The starting design is a 63-residue helical minibinder that lays its second and third helices against a mostly helical face of shikimate kinase from Weissella. A structure prediction model supplies all the structures and binding outcomes described here, and none has been measured.

Target sequence: MKTAVLIGFMGAGKTTVGHELAELLGLPLIDTDKEIIRRTGQTPGEIFATAGEASFRELEYTVLRDVIHKGGVIATGGGIVETPGNIQLLSEAGVPVYYLSGSFGQTLERLADDDTRPILRTKTLLEVAALWRSRLPKYDAAATTTVQTDGKTPRDIARLIQIAFEG

Starting binder sequence: DIFDILKKIFEKLSEKQLKKLIAIALKAVDRASERGDEEMFKFNLRVYQLLYEAYVEAKRRSQ

The predicted pose of the binder on its target:
Amino acid sequence: MKTAVLIGFMGAGKTTVGHELAELLGLPLIDTDKEIIRRTGQTPGEIFATAGEASFRELEYTVLRDVIHKGGVIATGGGIVETPGNIQLLSEAGVPVYYLSGSFGQTLERLADDDTRPILRTKTLLEVAALWRSRLPKYDAAATTTVQTDGKTPRDIARLIQIAFEG
Amino acid sequence: DIFDILKKIFEKLSEKQLKKLIAIALKAVDRASERGDEEMFKFNLRVYQLLYEAYVEAKRRSQ
């Protein structure tokens, strides 16, 4: 069974594009954050608060390692590239890794429109910008293909990935 | 302080006007980022923040 991995910053549309892509390919969707919740009974935010970032990153690595060859569309968390071991897994797995790359302005637009993810209330915009910039080379290191998302719908993006995946 | 002046101006604008200015500010953020112009990047990001705050307030008042 074939595997396709989606990476990208928060607000890049990984889950939405992942859902569309999974439908187009007839594959299951695996969301690594949901898998963490299933295994622990805690959200990523709860794990950060109670056990710290390092504990969360270890769980994230374990989940990615376990699912990366299972087959399906894998939607990852925005910080998955913060762990060098995950970059190694992604770059050496022999599966396509699609980086959903968008401009910072469009990222902010999507984050502002998402009432369920009020990131702008918990971090300064300069902190979000610094985080975004720090992750750009990490996404580039992990990705096999960069997909430009600016000005495209999730369905459009999923169709572009489908063509690349099936070609 | 230029940002205090801008805040007062933005508070008087309609929701529709603010939404248009937000789009312009976000394009300016992207343009500054592409050029590596850190001063303009930070400036336009601060302008966006003020516009967004005014937009949220304008939406609240219209309810």
């Amino acid at each position: 069974m074939k595997t396709a991995v989606l990476i990208g910053f928060m607000g890049a549309g990984k889950t939405t594009v992942g859902h569309e892509l999974a439908e187009l390919l007839g594959l299951p969707l695996i969301d690594t954050d949901k898998e963490i919740i299933r295994r622990t009974g805690q959200t990523p935010g709860e794990i950060f608060a109670t056990a710290g970032e390092a504990s969360f990153r270890e769980l994230e690595y374990t989940v990615l390692r376990d699912v990366i060859h299972k087959g399906g569309v894998i939607a990852t968390g925005g910080g998955i590239v913060e762990t060098p071991g995950n970059i190694q897994l992604l770059s050496e797995a022999g599966v396509p890794v699609y980086y959903l790359s968008g401009s910072f302005g469009q990222t902010l637009e999507r984050l502002a429109d998402d009432d369920t993810r009020p990131i702008l209330r918990t971090k300064t915009l300069l902190e979000v910008a610094a985080l975004w910039r720090s992750r750009l080379p990490k996404y580039d290191a992990a990705a096999t293909t960069t997909v430009q998302t600016d000005g495209k719908t999730p369905r459009d993006i999923a169709r572009l990935i489908q063509i690349a995946f099936e070609g | 302080d230029i940002f205090d002046i801008l805040k007062k101006i933005f508070e008087k604008l309609s929701e529709k006007q603010l939404k248009k200015l937000i789009a312009i500010a976000l394009k300016a953020v992207d343009r500054a980022s592409e050029r590596g112009d850190e001063e303009m990047f930070k400036f336009n990001l601060r302008v966006y923040q003020l516009l967004y705050e005014a937009y949220v307030e304008a939406k609240r008042r219209s309810q």

On the binder's second helix, L26 rests against target G105, L108 and E109, while D30 hydrogen-bonds to target S103 and the backbone of F104 and G105. On the third helix, E38 forms a salt bridge with target R133, and F41 lies against target F104, A129 and R133. Further along, binder L45 contacts target F104 and L125, Y48 contacts L108 and L125, and Y52 meets A112. Throughout, residues numbered above 100 are the target's and the rest are the binder's. The starting design serves as the initial running best.

The first variant carries V29F, at a second-helix valine that only grazes target F104. Benchmarked against the running best, it ranks far lower for predicted binding. The model finds no reliable pose for it. A phenyl ring is much larger than a valine side chain, and there is probably too little room for it between the helices.

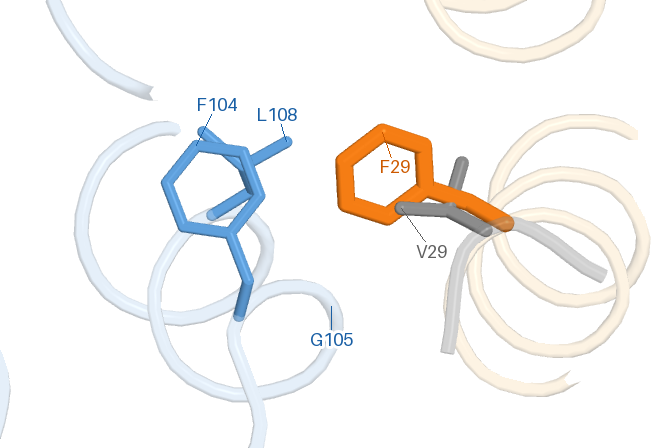
Close-up of V29F with target F104, G105 and L108, showing the old side chain in gray, the new one in orange and target residues in blue. These views use one predicted model apiece and draw its polar contacts as dashes; some don't hold up in repeat predictions, and the text doesn't count them.

D30Q replaces the aspartate that hydrogen-bonds to target S103 and the backbone of F104 and G105. The predicted binding verdict is strongly unfavorable, and the variant cannot be placed with confidence. A short carboxylate is well suited to accepting hydrogen bonds from a serine hydroxyl and backbone NH groups at the start of a helix. Glutamine, longer and neutral, likely cannot reproduce that arrangement.

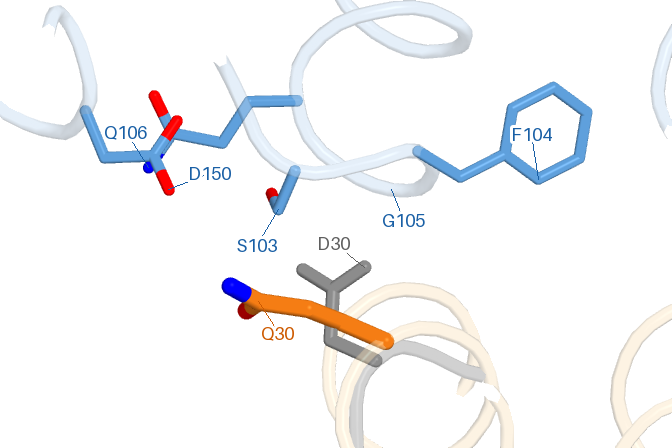
D30Q superposed on the earlier design's pose, with target S103, F104, G105 and Q106.

L26H alters the leucine lying against target G105, L108 and E109. Against the running best, the variant loses heavily on predicted affinity. No dependable pose emerges. Glycine leaves an open patch on the target helix that an aliphatic side chain can cover, and a flat, polar imidazole is presumably a poor match for it.

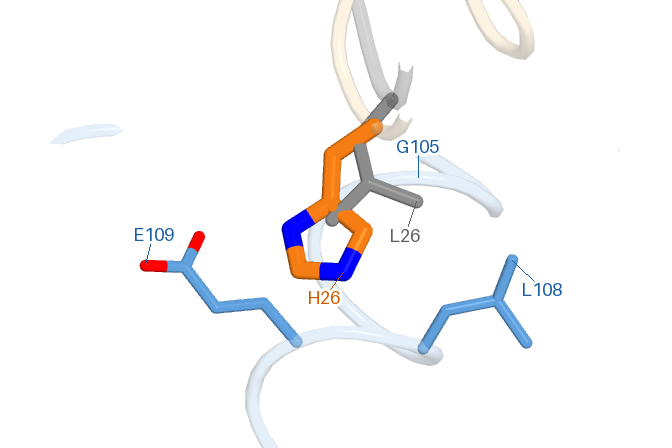
L26H beside target G105, L108 and E109.

Y52R changes the third-helix tyrosine that touches target A112. The variant ranks higher than the running best for predicted binding. The arginine donates a hydrogen bond to the backbone of A112, near the end of a target helix where carbonyl groups tend to be exposed. Its reach and flexibility may suit this edge of the site, although the bond itself need not explain the gain. Y52R is carried forward.

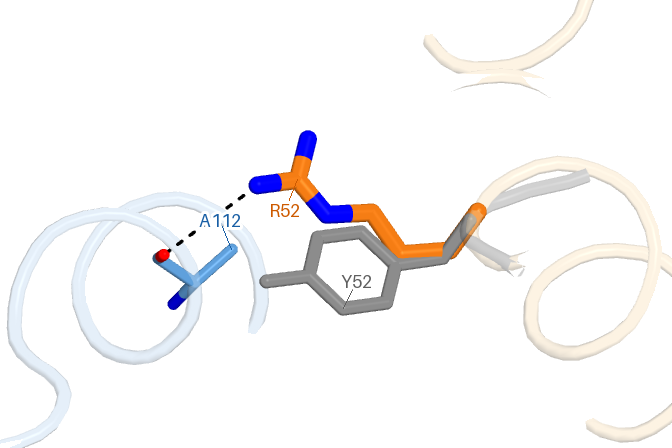
Y52R next to target A112.

V29F is now made in the design containing R52, where the valine again has only slight contact with target F104. The computed verdict is strongly unfavorable, once more without a trustworthy pose. The same result in both backgrounds supports the inference that position 29 cannot house a large ring.

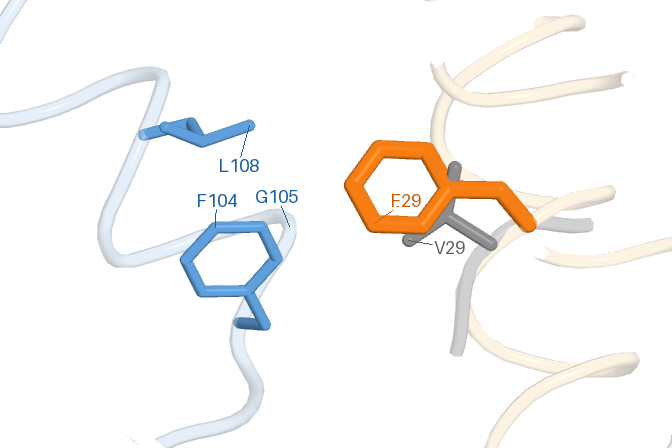
V29F in the R52 background, with target F104, G105 and L108.

S33N replaces a second-helix serine that just brushes target W132. Against the running best, the variant wins on predicted affinity. The asparagine sits against W132 and hydrogen-bonds to target R133. A slightly longer, neutral side chain seems to close the gap to the indole while offering an acceptor to the arginine. S33N joins Y52R in the running best.

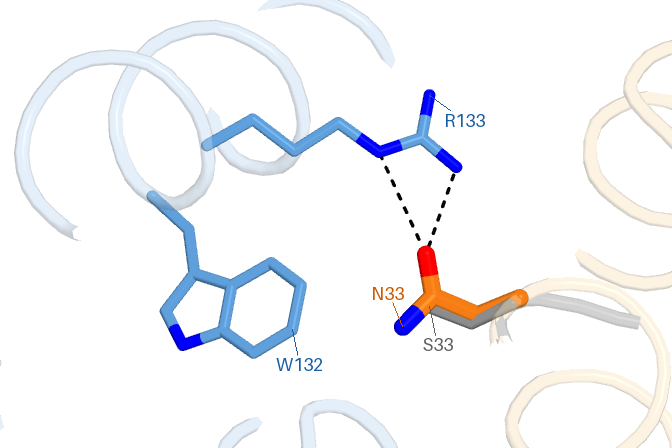
S33N with target W132 and R133.

L26Q puts an amide in place of the leucine covering target G105, L108 and E109. Benchmarked against the running best, it ranks far lower for predicted binding. The glutamine makes only glancing contact with G105 and E109 and none with L108. Binder L45 picks up L108, while R52 loses its bond to the A112 backbone. As with histidine, a polar group appears unable to take over the leucine's packing.

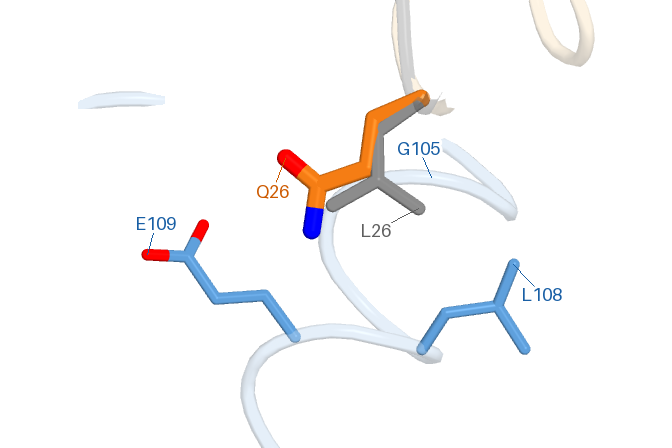
L26Q alongside target G105, L108 and E109.

R52F exchanges the arginine that leans on target A112 and hydrogen-bonds to its backbone. Here the predicted verdict is neutral. Phenylalanine keeps the contact with A112 but cannot make the bond, which suggests that the bond is dispensable. The contacts do not explain why phenylalanine matches arginine when tyrosine fell short in an earlier background. R52 stays.

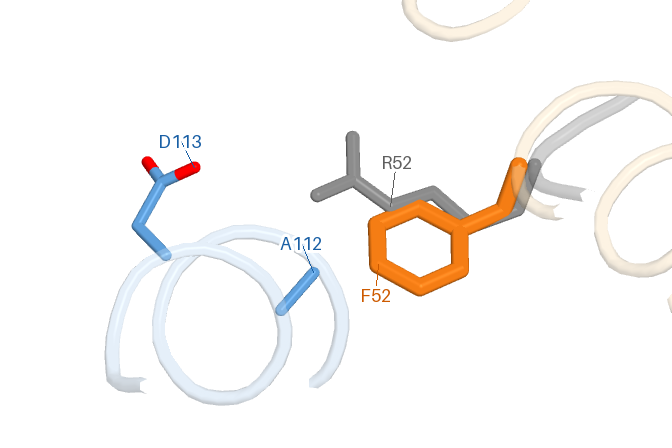
R52F near target A112 and D113.

Y48H shrinks the third-helix aromatic residue that spans target L108 and L125. Against the running best, the variant loses by a wide margin on predicted affinity. Histidine scarcely reaches either leucine. Its smaller, more polar ring probably leaves exposed a hydrophobic surface that tyrosine covers.

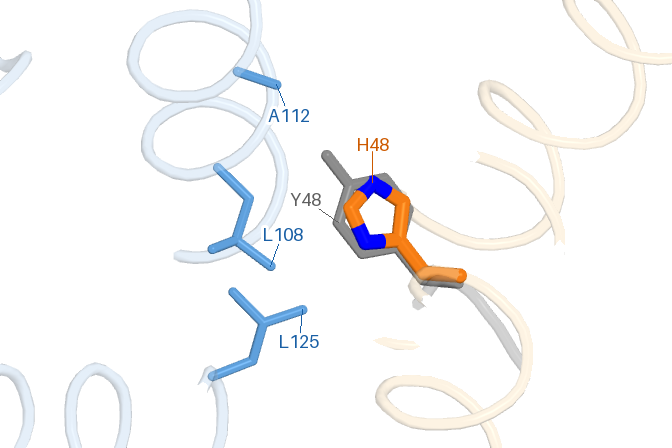
Y48H with target L108, A112 and L125.

D30V places a branched, nonpolar side chain where the aspartate bonds to target S103 and the backbone of F104 and G105. The variant ranks far below the running best for predicted binding and has no well-defined pose. The valine side chain cannot accept hydrogen bonds. Together with the glutamine result, this suggests that the site needs an acceptor with the length, and perhaps the charge, of aspartate.

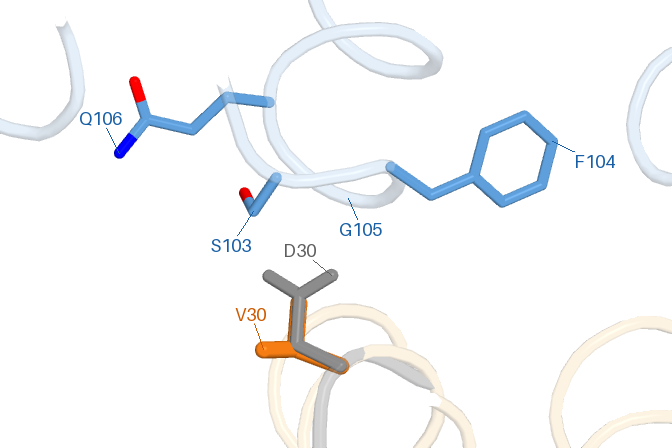
D30V overlaid on the earlier design's pose, with target S103, F104, G105 and Q106.

L45K edits a third-helix leucine that, in the running best, contacts target F104 and L126. The modelled binding verdict is strongly unfavorable. The binder adopts a different pose, in which the lysine has no consistent contact with the target. The likely cause is the cost of burying a charge among hydrophobic side chains.

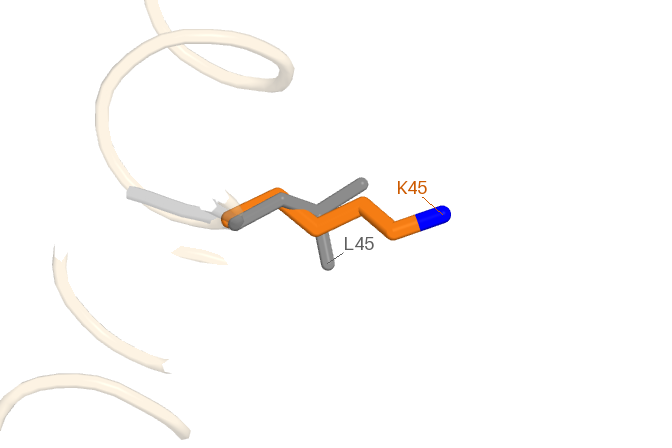
L45K with the earlier binder superposed on the variant's pose, where no target residue is near enough to be drawn.

L26V shortens the leucine that meets target G105, L108 and E109. Against the running best, the variant roughly ties on predicted affinity. Valine retains G105 and E109 but no longer reaches L108. Binder Y48 now contacts and hydrogen-bonds to E109, and R52 trades its A112 backbone bond for a salt bridge with E109. A smaller aliphatic residue thus seems tolerable, possibly because these new contacts compensate. The edit is not retained.

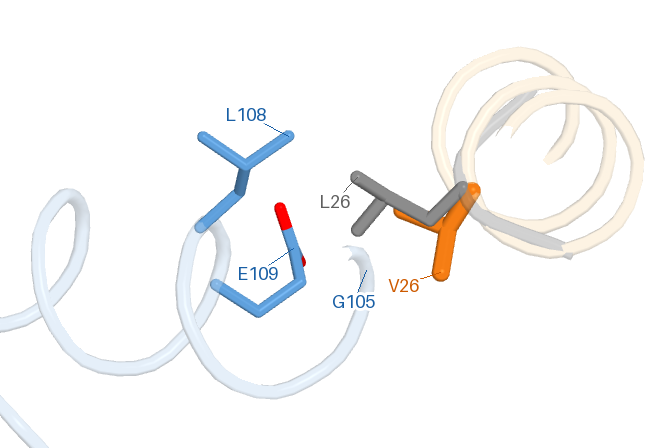
L26V beside target G105, L108 and E109.

L45A trims the leucine contacting target F104 and L126 to a methyl group. Benchmarked against the running best, it ranks far lower for predicted binding, and the model settles on no reliable pose. Alanine adds no charge but would leave a cavity. Read with the lysine result, this implies that position 45 needs bulk as well as nonpolar character.

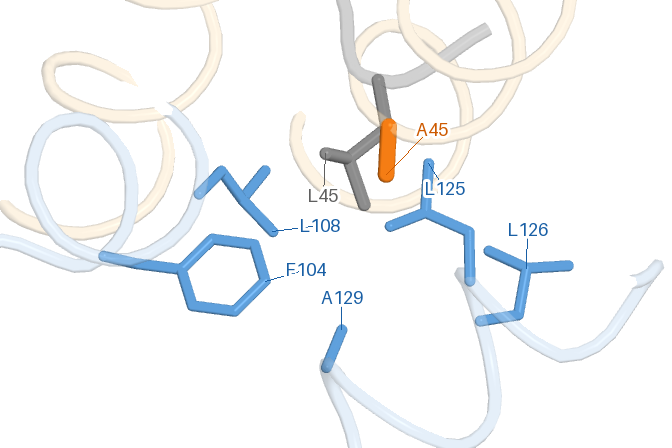
L45A among target F104, L108, L125, L126 and A129.

L26I swaps the leucine on target G105, L108 and E109 for its beta-branched isomer. The predicted binding verdict is favorable. Isoleucine touches the same residues, and the differences lie elsewhere. Binder V29 and L45 gain contact with L108, and Y48 hydrogen-bonds to its backbone. Meanwhile L45 leaves F104, D30 loses its bond to the F104 backbone, and R52 loses its bond to the A112 backbone. The new shape may seat the binder more snugly around L108, though no single contact can be credited. L26I is carried forward with S33N and Y52R.

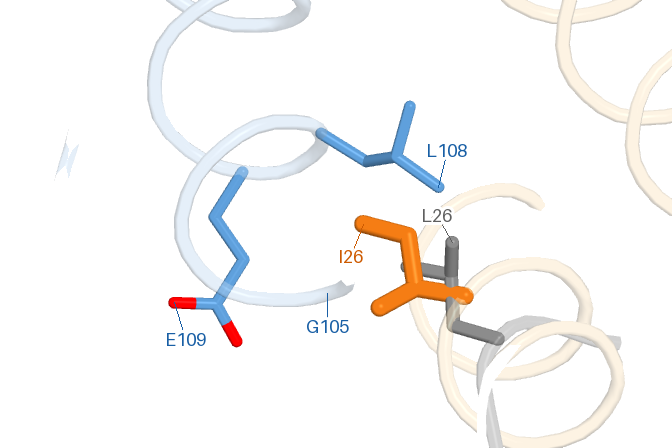
L26I with target G105, L108 and E109.

N33K replaces the asparagine that rests on target W132 and hydrogen-bonds to R133. Against the running best, the variant loses heavily on predicted affinity. Its placement on the target is uncertain. Lysine cannot accept the arginine's hydrogen bond and would bring a second positive charge close to it, so both lost bonding and repulsion are plausible causes.

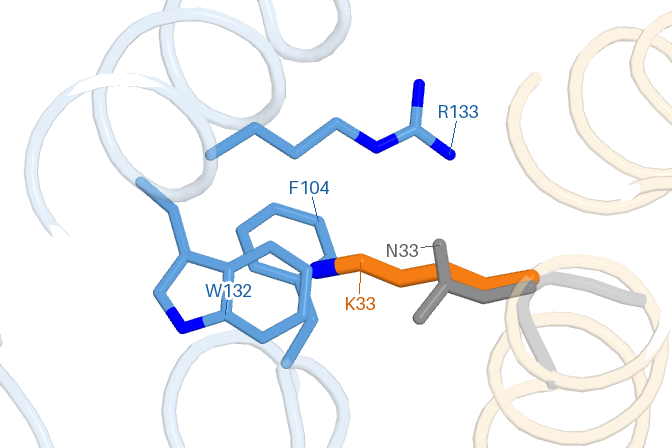
N33K superposed on the earlier design's pose, with target F104, W132 and R133.

Q49W enlarges a third-helix glutamine that contacts target L125. The variant ranks lower than the running best for predicted binding. Tryptophan keeps L125 and adds target L120 and R121, so the contacts alone do not explain the decline. The bulky indole may crowd this part of the target.

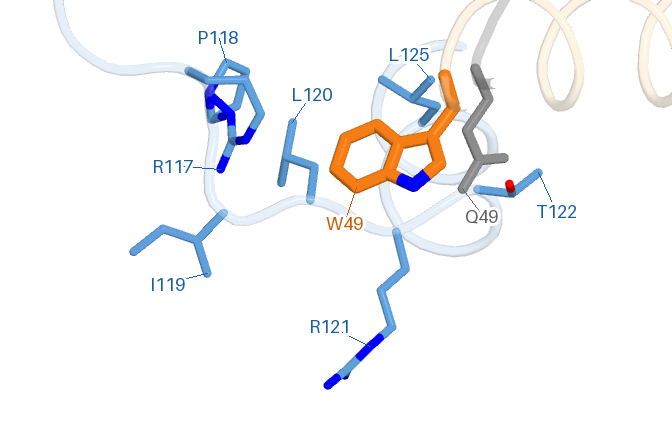
Q49W near the target segment from R117 to T122, including L120 and R121, and L125.

E38Y substitutes the third-helix glutamate that forms a salt bridge with target R133. The computed binding verdict is strongly unfavorable. Tyrosine loses the salt bridge and makes only marginal contact with target L126. The charge pairing appears to matter, and the ring offers little in exchange.

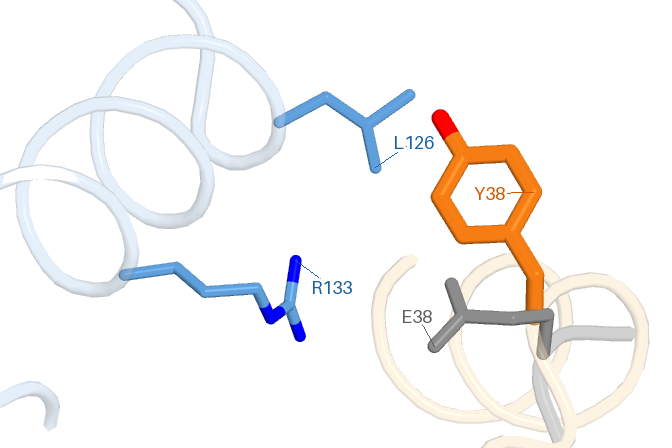
E38Y with target L126 and R133.

The best design overall combines L26I, S33N and Y52R. It ranks far above the starting design for predicted binding, and its interface is modelled with confidence. In this model, binder R52 hydrogen-bonds to the backbone of target L111 and lies against L111, A112 and D115, with binder V56 also touching D115.

Final binder sequence: DIFDILKKIFEKLSEKQLKKLIAIAIKAVDRANERGDEEMFKFNLRVYQLLREAYVEAKRRSQ

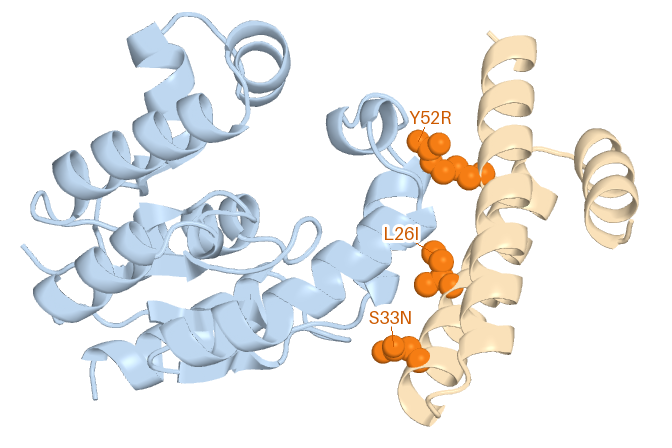
The whole final complex, with the target in pale blue, the binder in pale orange and the side chains that differ from the start as orange spheres.

Against this target, the predictions favor a well-fitted hydrophobic center with specific polar partners beside it. Position 26 needs an aliphatic side chain over target G105, L108 and E109, with isoleucine ahead of leucine and valine. Position 45 needs nonpolar bulk against target L108, L125 and L126, and position 48 a large ring such as tyrosine across L108 and L125. Binder F41 covers target F104, A129 and R133, but no variant tests it. Among the polar contacts, the predictions favor aspartate at 30 for target S103 and the G105 backbone, asparagine at 33 for W132 and R133, and glutamate at 38 for R133. Position 52 is more permissive, with arginine and phenylalanine faring about equally.

The predictions disfavor polar residues at 26, a charge or a cavity at 45, a smaller polar ring at 48, a positive charge at 33, and loss of the carboxylate at 30 or 38. They also disfavor large aromatic rings at 29 and 49, even when, as at 49, the ring touches more of the target.